# Nanobody mutations against ORF079

The site on ORF079 posed a problem of mixed chemistry, with aromatic and aliphatic side chains on helices lying beside loops rich in charged and polar groups. A binder to such a surface has to cover the greasy parts without leaving buried charges or hydrogen-bonding groups unpaired. The binder here was a 126-residue nanobody (VHH). All structures and binding changes below came from a computational model, and none was observed in an experiment.

Target sequence: MPEDFKEFSVKVWRTNSNMTQQDVADKLGVTKQSVIRWEKDSTELKGLQLYALAKLFNTEVDYIKAKKI

Starting nanobody: QVQLQESGGGLVQAGGSLRLSCAASGGNLPILMAAWFRQAPGKAREFAAGIIWPDGDTDYEDSVKGRFTISRDNAKNTMYLQMNSLKPEDTAVYYCAAVNRLGYTVGRSASDYDYWGKGTQVTVSS

Predicted starting complex, target first:
């Protein structure tokens, strides 16, 4: 069923895209520290930034480890 | 549109090795699962090996486990199948397949994959 799929951290998606933490920060208009924080604790990743990351990585929000409601 | 192109097939003696490559090009969407299927003469196309692209997790059909190794090079957008200790029973057309969806595990059904290469022939002589 579609509900049963893997999620991957921002770090996995970022490295799969050959991007540095600074590259992601620049693309999203956030600090490098924000990217570091999301990679360390996925509960810090939520809201509009989650959707921006999904767009950046050209993937679905459901495949990114994050705090989802 | 993602396009897949296999290479590396050929004729090899039993006990030998071959390395297949599958280069992906085109398309806007990332590959999330990829696999090698094989089709022996007179048989259905069957799963051989598969990989979850983002983390590299793998799965193998029992008859190839320990002899075949699937891998991917994300920078080159290419996956590989290293085939060691080849047997005449491994003779088949080998197809690479890919899809931009994730499941919980590697998809083992041909219907799990949307994009297919044209195949490369592997012939293992006794």
């Amino acid at each position: 069923m579609p509900e049963d799929f893997k999620e991957f951290s921002v770090k996995v998606w970022r490295t799969n895209s050959n991007m540095t933490q600074q590259d992601v920060a620049d693309k999203l208009g956030v600090t490098k520290q924000s990217v570091i924080r999301w990679e360390k604790d996925s509960t810090e990743l939520k809201g509009l930034q989650l959707y921006a990351l999904a767009k950046l990585f050209n993937t679905e929000v459901d495949y990114i480890k994050a705090k989802k409601i | 549109q993602v396009q897949l192109q296999e290479s590396g097939g050929g004729l090899v003696q039993a006990g030998g090795s071959l390395r297949l490559s599958c280069a992906a090009s085109g398309g806007n969407l990332p590959i999330l699962m990829a696999a090698w299927f094989r089709q022996a003469p007179g048989k259905a196309r069957e799963f051989a090996a598969g990989i979850i692209w983002p983390d590299g997790d793998t799965d193998y059909e029992d008859s190839v486990k320990g002899r075949f190794t699937i891998s991917r090079d994300n920078a080159k957008n290419t996956m590989y199948l290293q085939m060691n200790s080849l047997k005449p029973e491994d003779t088949a057309v080998y197809y690479c397949a890919a899809v931009n969806r994730l499941g919980y595990t590697v998809g083992r059904s041909a219907s799990d994959y949307d994009y297919w290469g044209k195949g490369t022939q592997v012939t293992v002589s006794s």

Numbering runs sequentially along each chain and follows no antibody scheme. Every mutation was made in the nanobody, and each variant was built on and compared with the template, the best design up to that point.

## 1. I52D and G103D

The variant with I52D in CDR2 and G103D in CDR3 ranked worse than the starting design. Neither design could be placed reliably on the target, so contacts offered no explanation. The mutations added two negative charges while removing a hydrophobic side chain and a flexible glycine. The starting design remained the template.

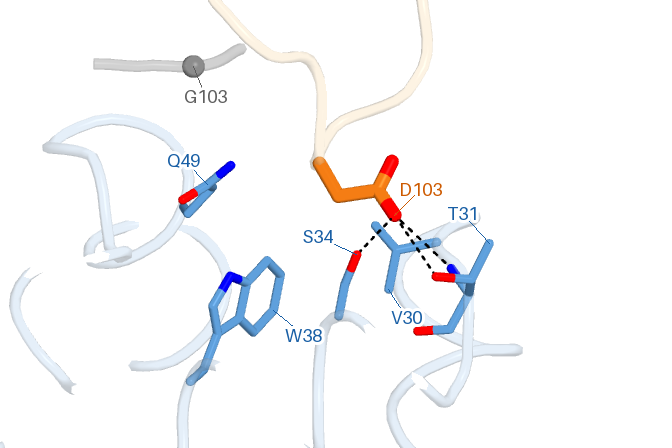
G103D near target V30, T31, S34, W38 and Q49, with the old binder laid onto the new pose, the old side chain in gray, the new one in orange and target residues in blue. Each close-up shows one of several predicted models, with close polar atoms joined by dashes; the text follows the consensus of the predictions, so the two can differ.

## 2. D57P and L102F

Combining D57P in CDR2 with L102F in CDR3 was predicted to diminish binding. The binding geometry was again uncertain before and after. Proline removes a charge and restricts the backbone, while phenylalanine is bulkier than leucine, but the loss could not be traced to either. Both were dropped.

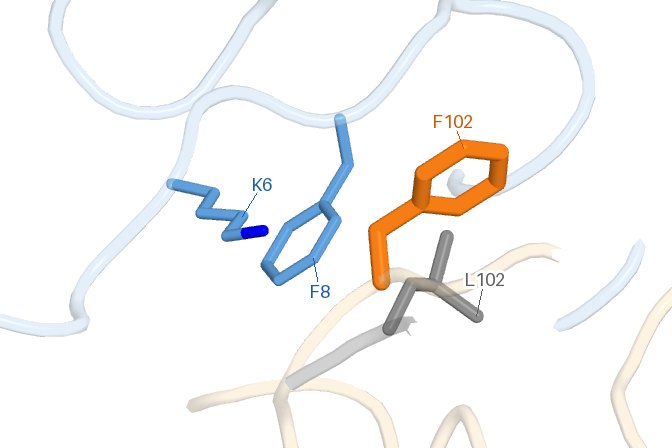
L102F near target K6 and F8, with the old binder laid onto the new pose.

## 3. N28S

N28S in CDR1 left predicted affinity about the same. It exchanged one small polar side chain for another, and the model still found no convincing way to dock the nanobody. The template kept its asparagine.

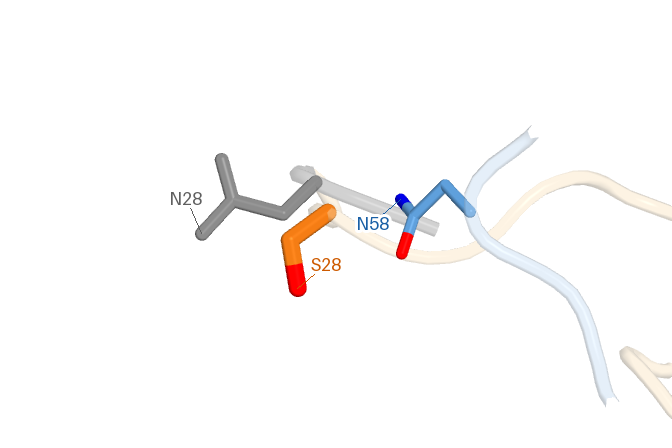
N28S shown with target N58.

## 4. L102T and Y104A

With L102T and Y104A, both in CDR3, predicted affinity increased. The model now settled on a defined complex. Binder T102 lay against target F8 and Y63, with a hydrogen bond from its backbone to Y63, and binder A104 paired backbone to backbone with target D4.

Both new side chains were smaller, which may have let the loop come close enough to use its main chain, though their separate contributions were unknown. This variant became the template.

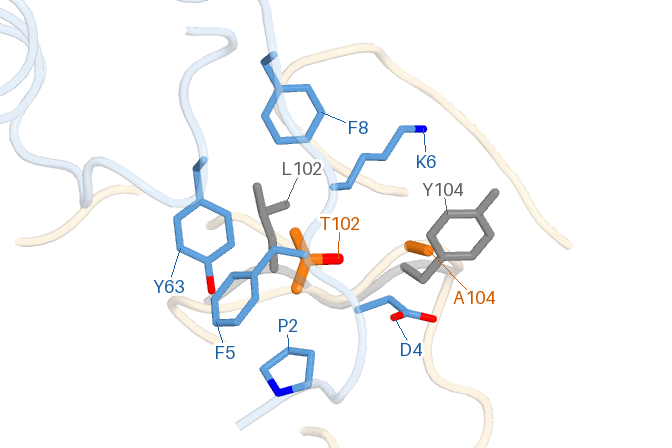
L102T and Y104A among target P2, D4, F5, K6, F8 and Y63.

## 5. P54R

P54R in CDR2 was predicted to diminish binding sharply. In the template, the proline rested on target F8 and its backbone hydrogen-bonded to target N16. With arginine, the complex was no longer well defined. A long, charged side chain was probably a poor match for the largely nonpolar surface around target F8, V12 and W13. The mutation was discarded.

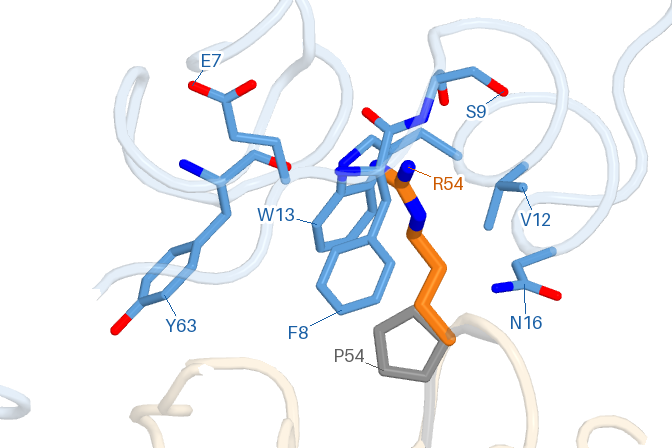
P54R near target E7, F8, S9, V12, W13, N16 and Y63, with the variant laid onto the earlier design's pose.

## 6. L29F and T102G

The variant carrying L29F in CDR1 and T102G in CDR3 was less likely to bind, by the model. Binder L29 had only grazed target N58, whereas T102 had been seated against target F8 and Y63. No dependable pose remained. Glycine offers no side chain to those rings and loosens the loop, a plausible cause, although the new phenylalanine could also have contributed. Neither was kept.

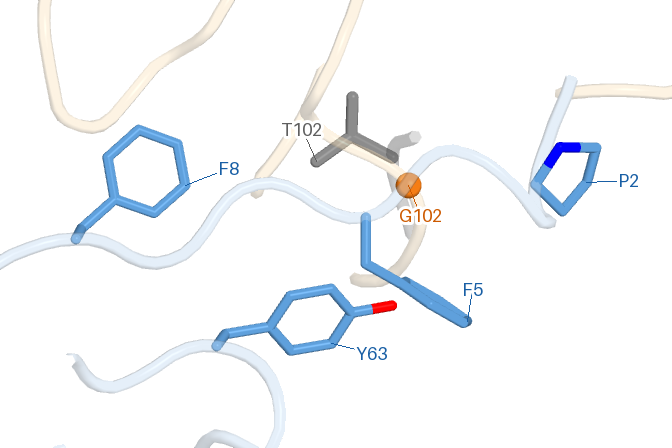
T102G near target P2, F5, F8 and Y63.

## 7. L32V and I52P

L32V in CDR1 together with I52P in CDR2 ranked far worse. Binder L32 had leaned on target W13 and Y63, and I52 on target K6 and F8, so both mutations disturbed contacts with the aromatic patch. The variant could not be positioned with confidence. Valine may have been too short to reach the rings, and proline may have distorted CDR2. The template stood.

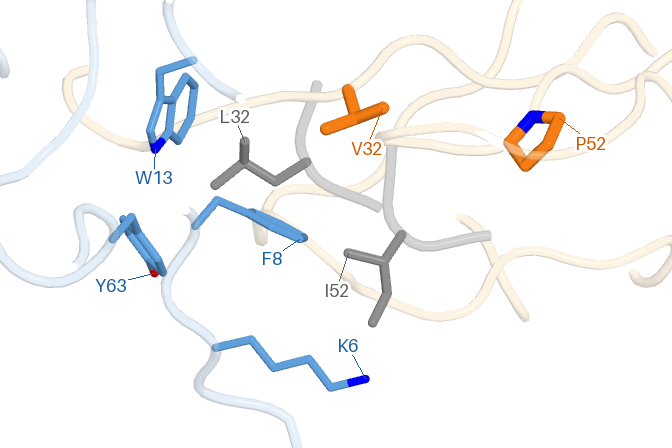
L32V and I52P with target K6, F8, W13 and Y63.

## 8. N28F and T102G

Predicted affinity decreased steeply when N28F in CDR1 was paired with T102G. Binder N28 had hydrogen-bonded through its backbone to target N58, and T102 had covered part of target F8 and Y63. The modelled interface became unreliable. This was the second loss involving G102, which fitted a need for a side chain there. Its greater size than in variant 6 hinted at an added cost from an aromatic ring at position 28. Both mutations were set aside.

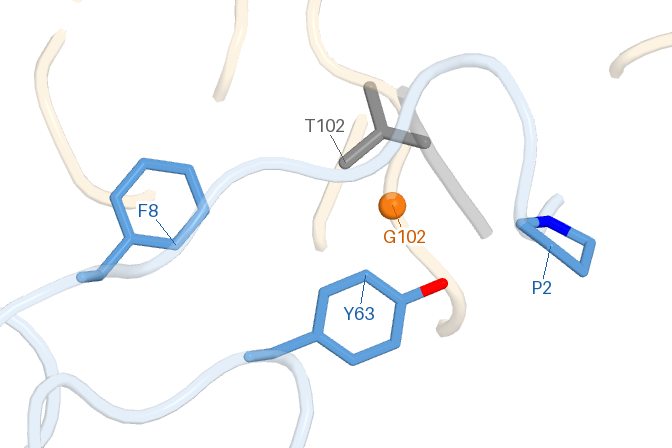
T102G beside target P2, F8 and Y63.

## 9. P54V and D55V

The CDR2 double mutant P54V and D55V was expected to be a much weaker binder. Binder P54 had contacted target F8 and N16, while D55 had formed a salt bridge with target K6 and also lain against F8. The model lost its defined pose. Valine cannot pair with a lysine's charge, and two adjacent beta-branched residues may have strained the loop, but the effects were not separated. The template was unchanged.

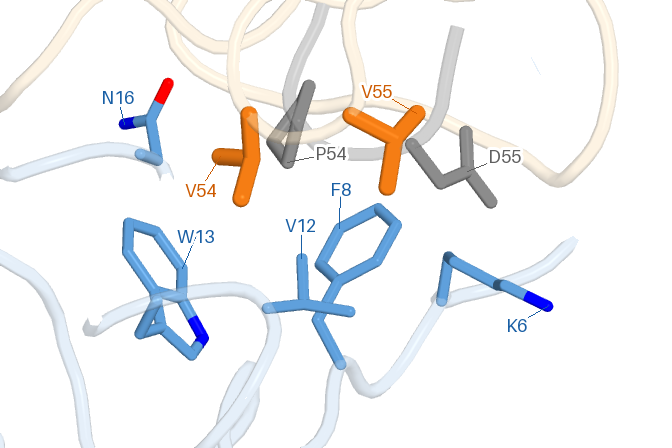
P54V and D55V with target K6, F8, V12, W13 and N16.

## 10. P54L

On its own, P54L was predicted to boost binding. Leucine preserved the proline's contact with target F8 and its backbone hydrogen bond to target N16, and it extended the packing to target W13 and N16. In CDR3, binder T102 gained a main-chain hydrogen bond with the backbone of target K6.

Leucine apparently reached nonpolar surface that proline had left uncovered, without the charge that arginine had brought. P54L was carried into the template.

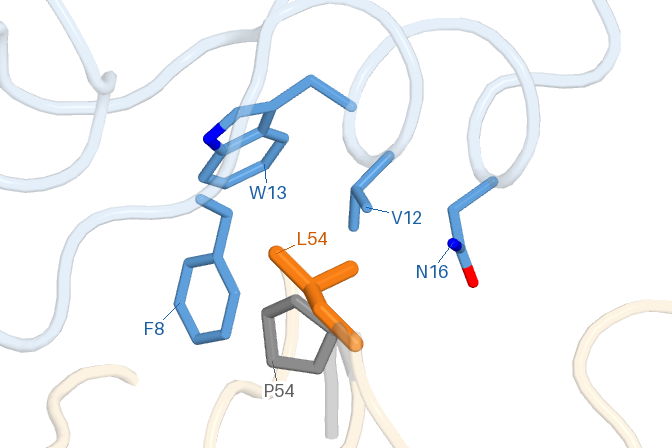
P54L with target F8, V12, W13 and N16.

## 11. L29R and N100H

Adding L29R in CDR1 and N100H in CDR3 gave a variant that ranked better. Binder L29 had packed against target N58 in the current template, while the arginine only brushed target N58 and E60. Position 100 stayed in marginal contact with target Y63.

These contacts did not explain the gain. A positive charge near target E60 might have been favorable, but no salt bridge was modelled. Both mutations entered the template, with the credit unresolved.

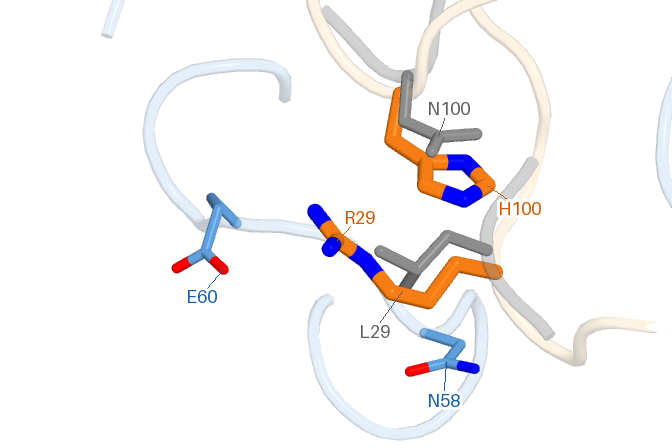
L29R and N100H shown with target N58 and E60.

## 12. T102L and G107K

T102L and G107K, both in CDR3, had no appreciable effect on predicted binding. Like threonine, leucine contacted target F8 and hydrogen-bonded through its backbone to target Y63, and it also packed on target K6 and Y63. The main-chain bond with K6 passed from binder residue 102 to G103, and binder A104 gained packing and a backbone pairing with target D4. Position 107 had no lasting contact either way. The loop seemed to have traded one adequate arrangement for another, and the template was retained.

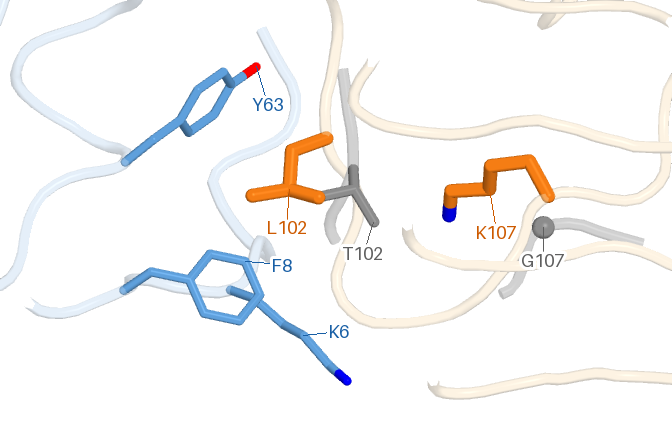
T102L and G107K shown with target K6, F8 and Y63.

## 13. R29N and P30I

By the model, R29N with P30I in CDR1 was far less likely to bind. The asparagine made a hydrogen bond to target N58, which the arginine had hardly reached. Binder P30, however, had fitted against both target W13 and N58, and isoleucine kept only W13. Losing the proline's shape and rigidity, or the arginine's charge, may have outweighed the new bond. The pair was rejected.

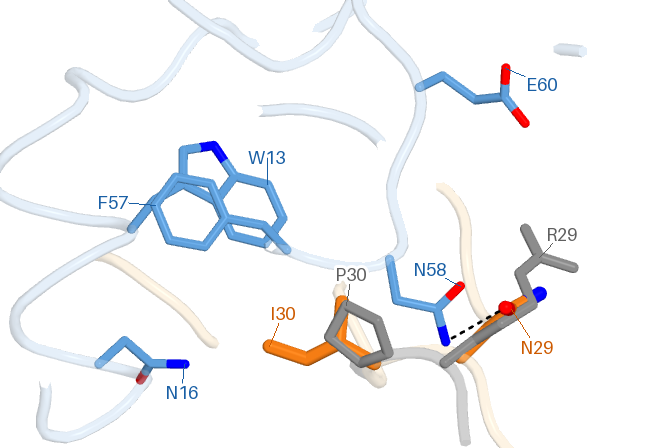
P30I and R29N among target W13, N16, F57, N58 and E60.

## 14. T102L and T105R

Pairing T102L with T105R in CDR3 produced about the same ranking as the template. Leucine again lay against target K6, F8 and Y63, while binder G103 and A104 paired with the backbones of target K6 and D4. Binder P30 lost its contact with target W13, perhaps offsetting those gains. Neither threonine nor arginine at position 105 engaged the target consistently. The mutations were not adopted.

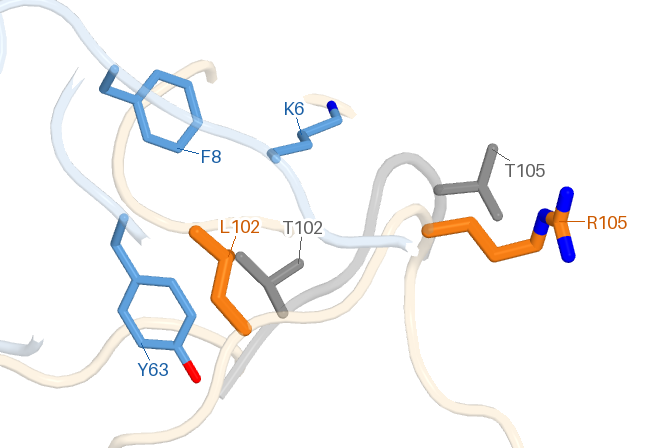
T102L and T105R shown with target K6, F8 and Y63.

## 15. P30R

Predicted affinity decreased with the single CDR1 mutation P30R. Where proline had packed on target W13 and N58, arginine packed on target W13 and N16. It also hydrogen-bonded to target S17 and the backbone of N16, and paired main chains with N58. Meanwhile, binder N28 lost its backbone bond to N58.

The extra hydrogen bonds thus brought no net benefit. As with isoleucine, one plausible reading was that proline had held CDR1 in a shape suited to the site. P30 stayed.

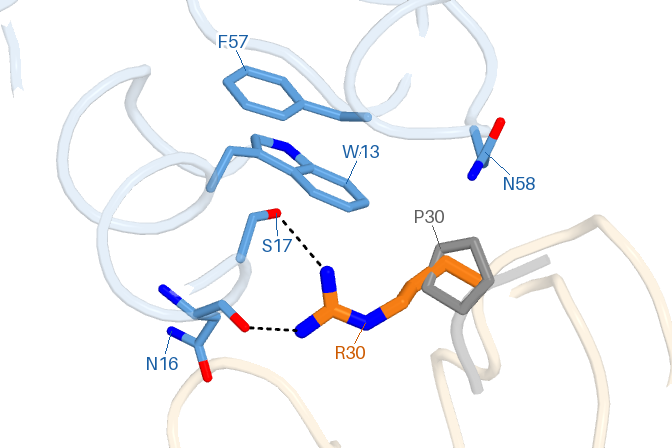
P30R among target W13, N16, S17, F57 and N58.

## 16. D55R and R101N

D55R in CDR2 with R101N in CDR3 was predicted to diminish binding severely. Binder D55 had paired with target K6 and touched F8, and R101 had lain along target M1 and P2. The variant had no trustworthy pose. Reversing the charge beside a lysine probably turned attraction into repulsion, and the shorter asparagine may also have lost the target's N-terminus. Neither mutation went forward.

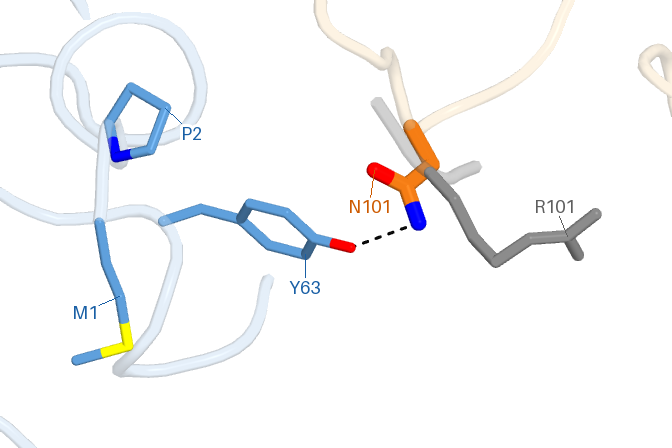
R101N near target M1, P2 and Y63.

## 17. T102L and S109R

The CDR3 pair T102L and S109R was expected to bind about as well as the template. Leucine packed on target K6, F8 and Y63, with the same neighboring backbone bonds to target K6 and D4 as in variant 14. Binder P30 slipped off target W13, and binder I52 off target K6. Position 109 made no persistent contact, so its new charge apparently had little to act on. The template did not change.

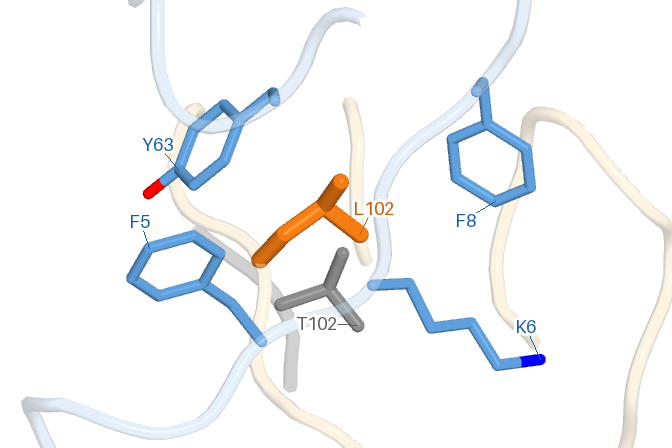
T102L with target F5, K6, F8 and Y63.

## 18. L54V and D55G

Together, L54V and D55G in CDR2 ranked much worse. In this template, binder L54 spanned target F8, V12, W13 and N16, and D55 held the salt bridge with target K6. Without them, the model could not settle on a complex. Valine's shorter reach and the missing carboxylate were both plausible causes. Every replacement of D55 had accompanied a large predicted loss, though always alongside another mutation. L54 and D55 were kept.

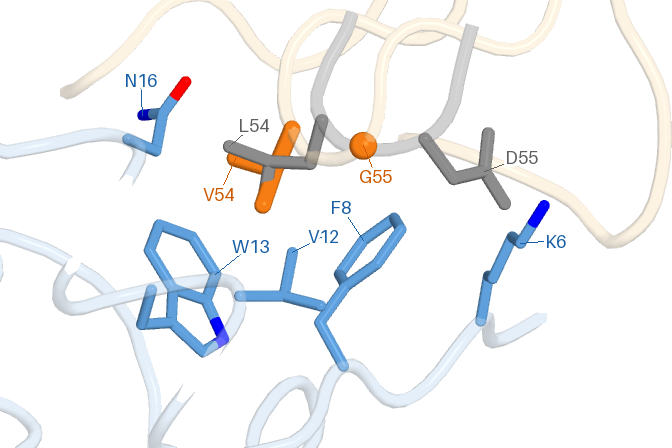
L54V and D55G with target K6, F8, V12, W13 and N16.

## 19. T102L

T102L alone left predicted affinity essentially unchanged. Leucine added packing on target K6 and Y63, binder G103 took over the backbone bond with K6, and binder A104 packed on target D4. In exchange, binder P30 lost target W13 and binder I52 lost target K6.

This suggested that the accompanying mutations at positions 105, 107 and 109 had been roughly neutral. It also pointed toward Y104A as the source of the gain in variant 4, although the template had changed since then. T102 was retained.

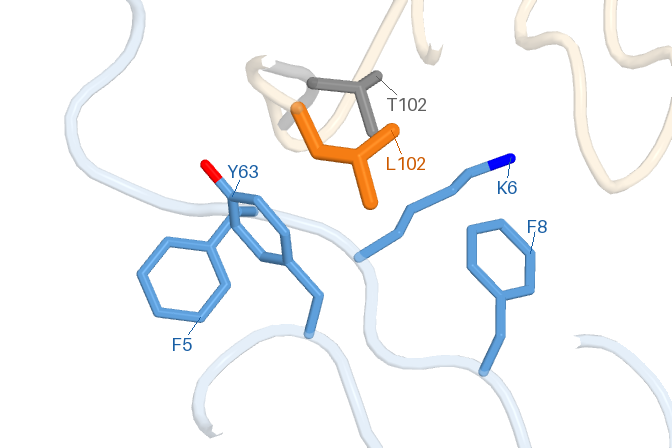
T102L alongside target F5, K6, F8 and Y63.

## The best design

The best design was variant 11, which carried L29R, P54L, N100H, L102T and Y104A. It ranked far better than the start, and its predicted interface was moderately confident.

Final nanobody: QVQLQESGGGLVQAGGSLRLSCAASGGNRPILMAAWFRQAPGKAREFAAGIIWLDGDTDYEDSVKGRFTISRDNAKNTMYLQMNSLKPEDTAVYYCAAVHRTGATVGRSASDYDYWGKGTQVTVSS

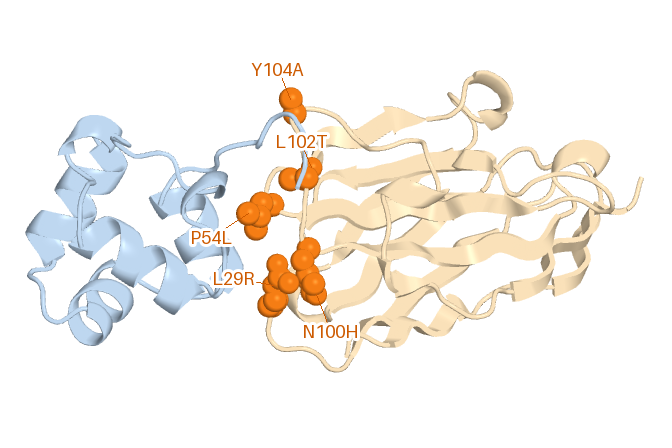
The whole final complex, with the target in pale blue, the binder in pale orange and side chains that differ from the start as orange spheres.

## What the predictions favored

The predictions favored nonpolar cover for target F8, W13 and Y63, supplied by binder P30, L32, I52 and L54. Leucine at position 54 was the only isolated improvement, and proline was preferred at position 30. Position 102 accepted threonine or leucine against target F8, while a small alanine at 104 accompanied close backbone contact with target D4.

Around that core, the favored design offered acidic side chains to target K6, with binder D55 and D57 both forming salt bridges. Binder R101 covered target M1 and P2, the backbone of binder N28 bonded to target N58, and framework N74 bonded to the backbone of target N16. R29 and H100 helped as a pair, for unclear reasons.

The clearest changes to avoid were arginine at binder positions 30 and 54. Paired mutations also argued, less directly, against removing the acid at 55, placing glycine at 102, or putting valine at 32 and proline at 52. Positive charges at 105, 107 and 109, which made no steady contact with the target, brought no predicted benefit.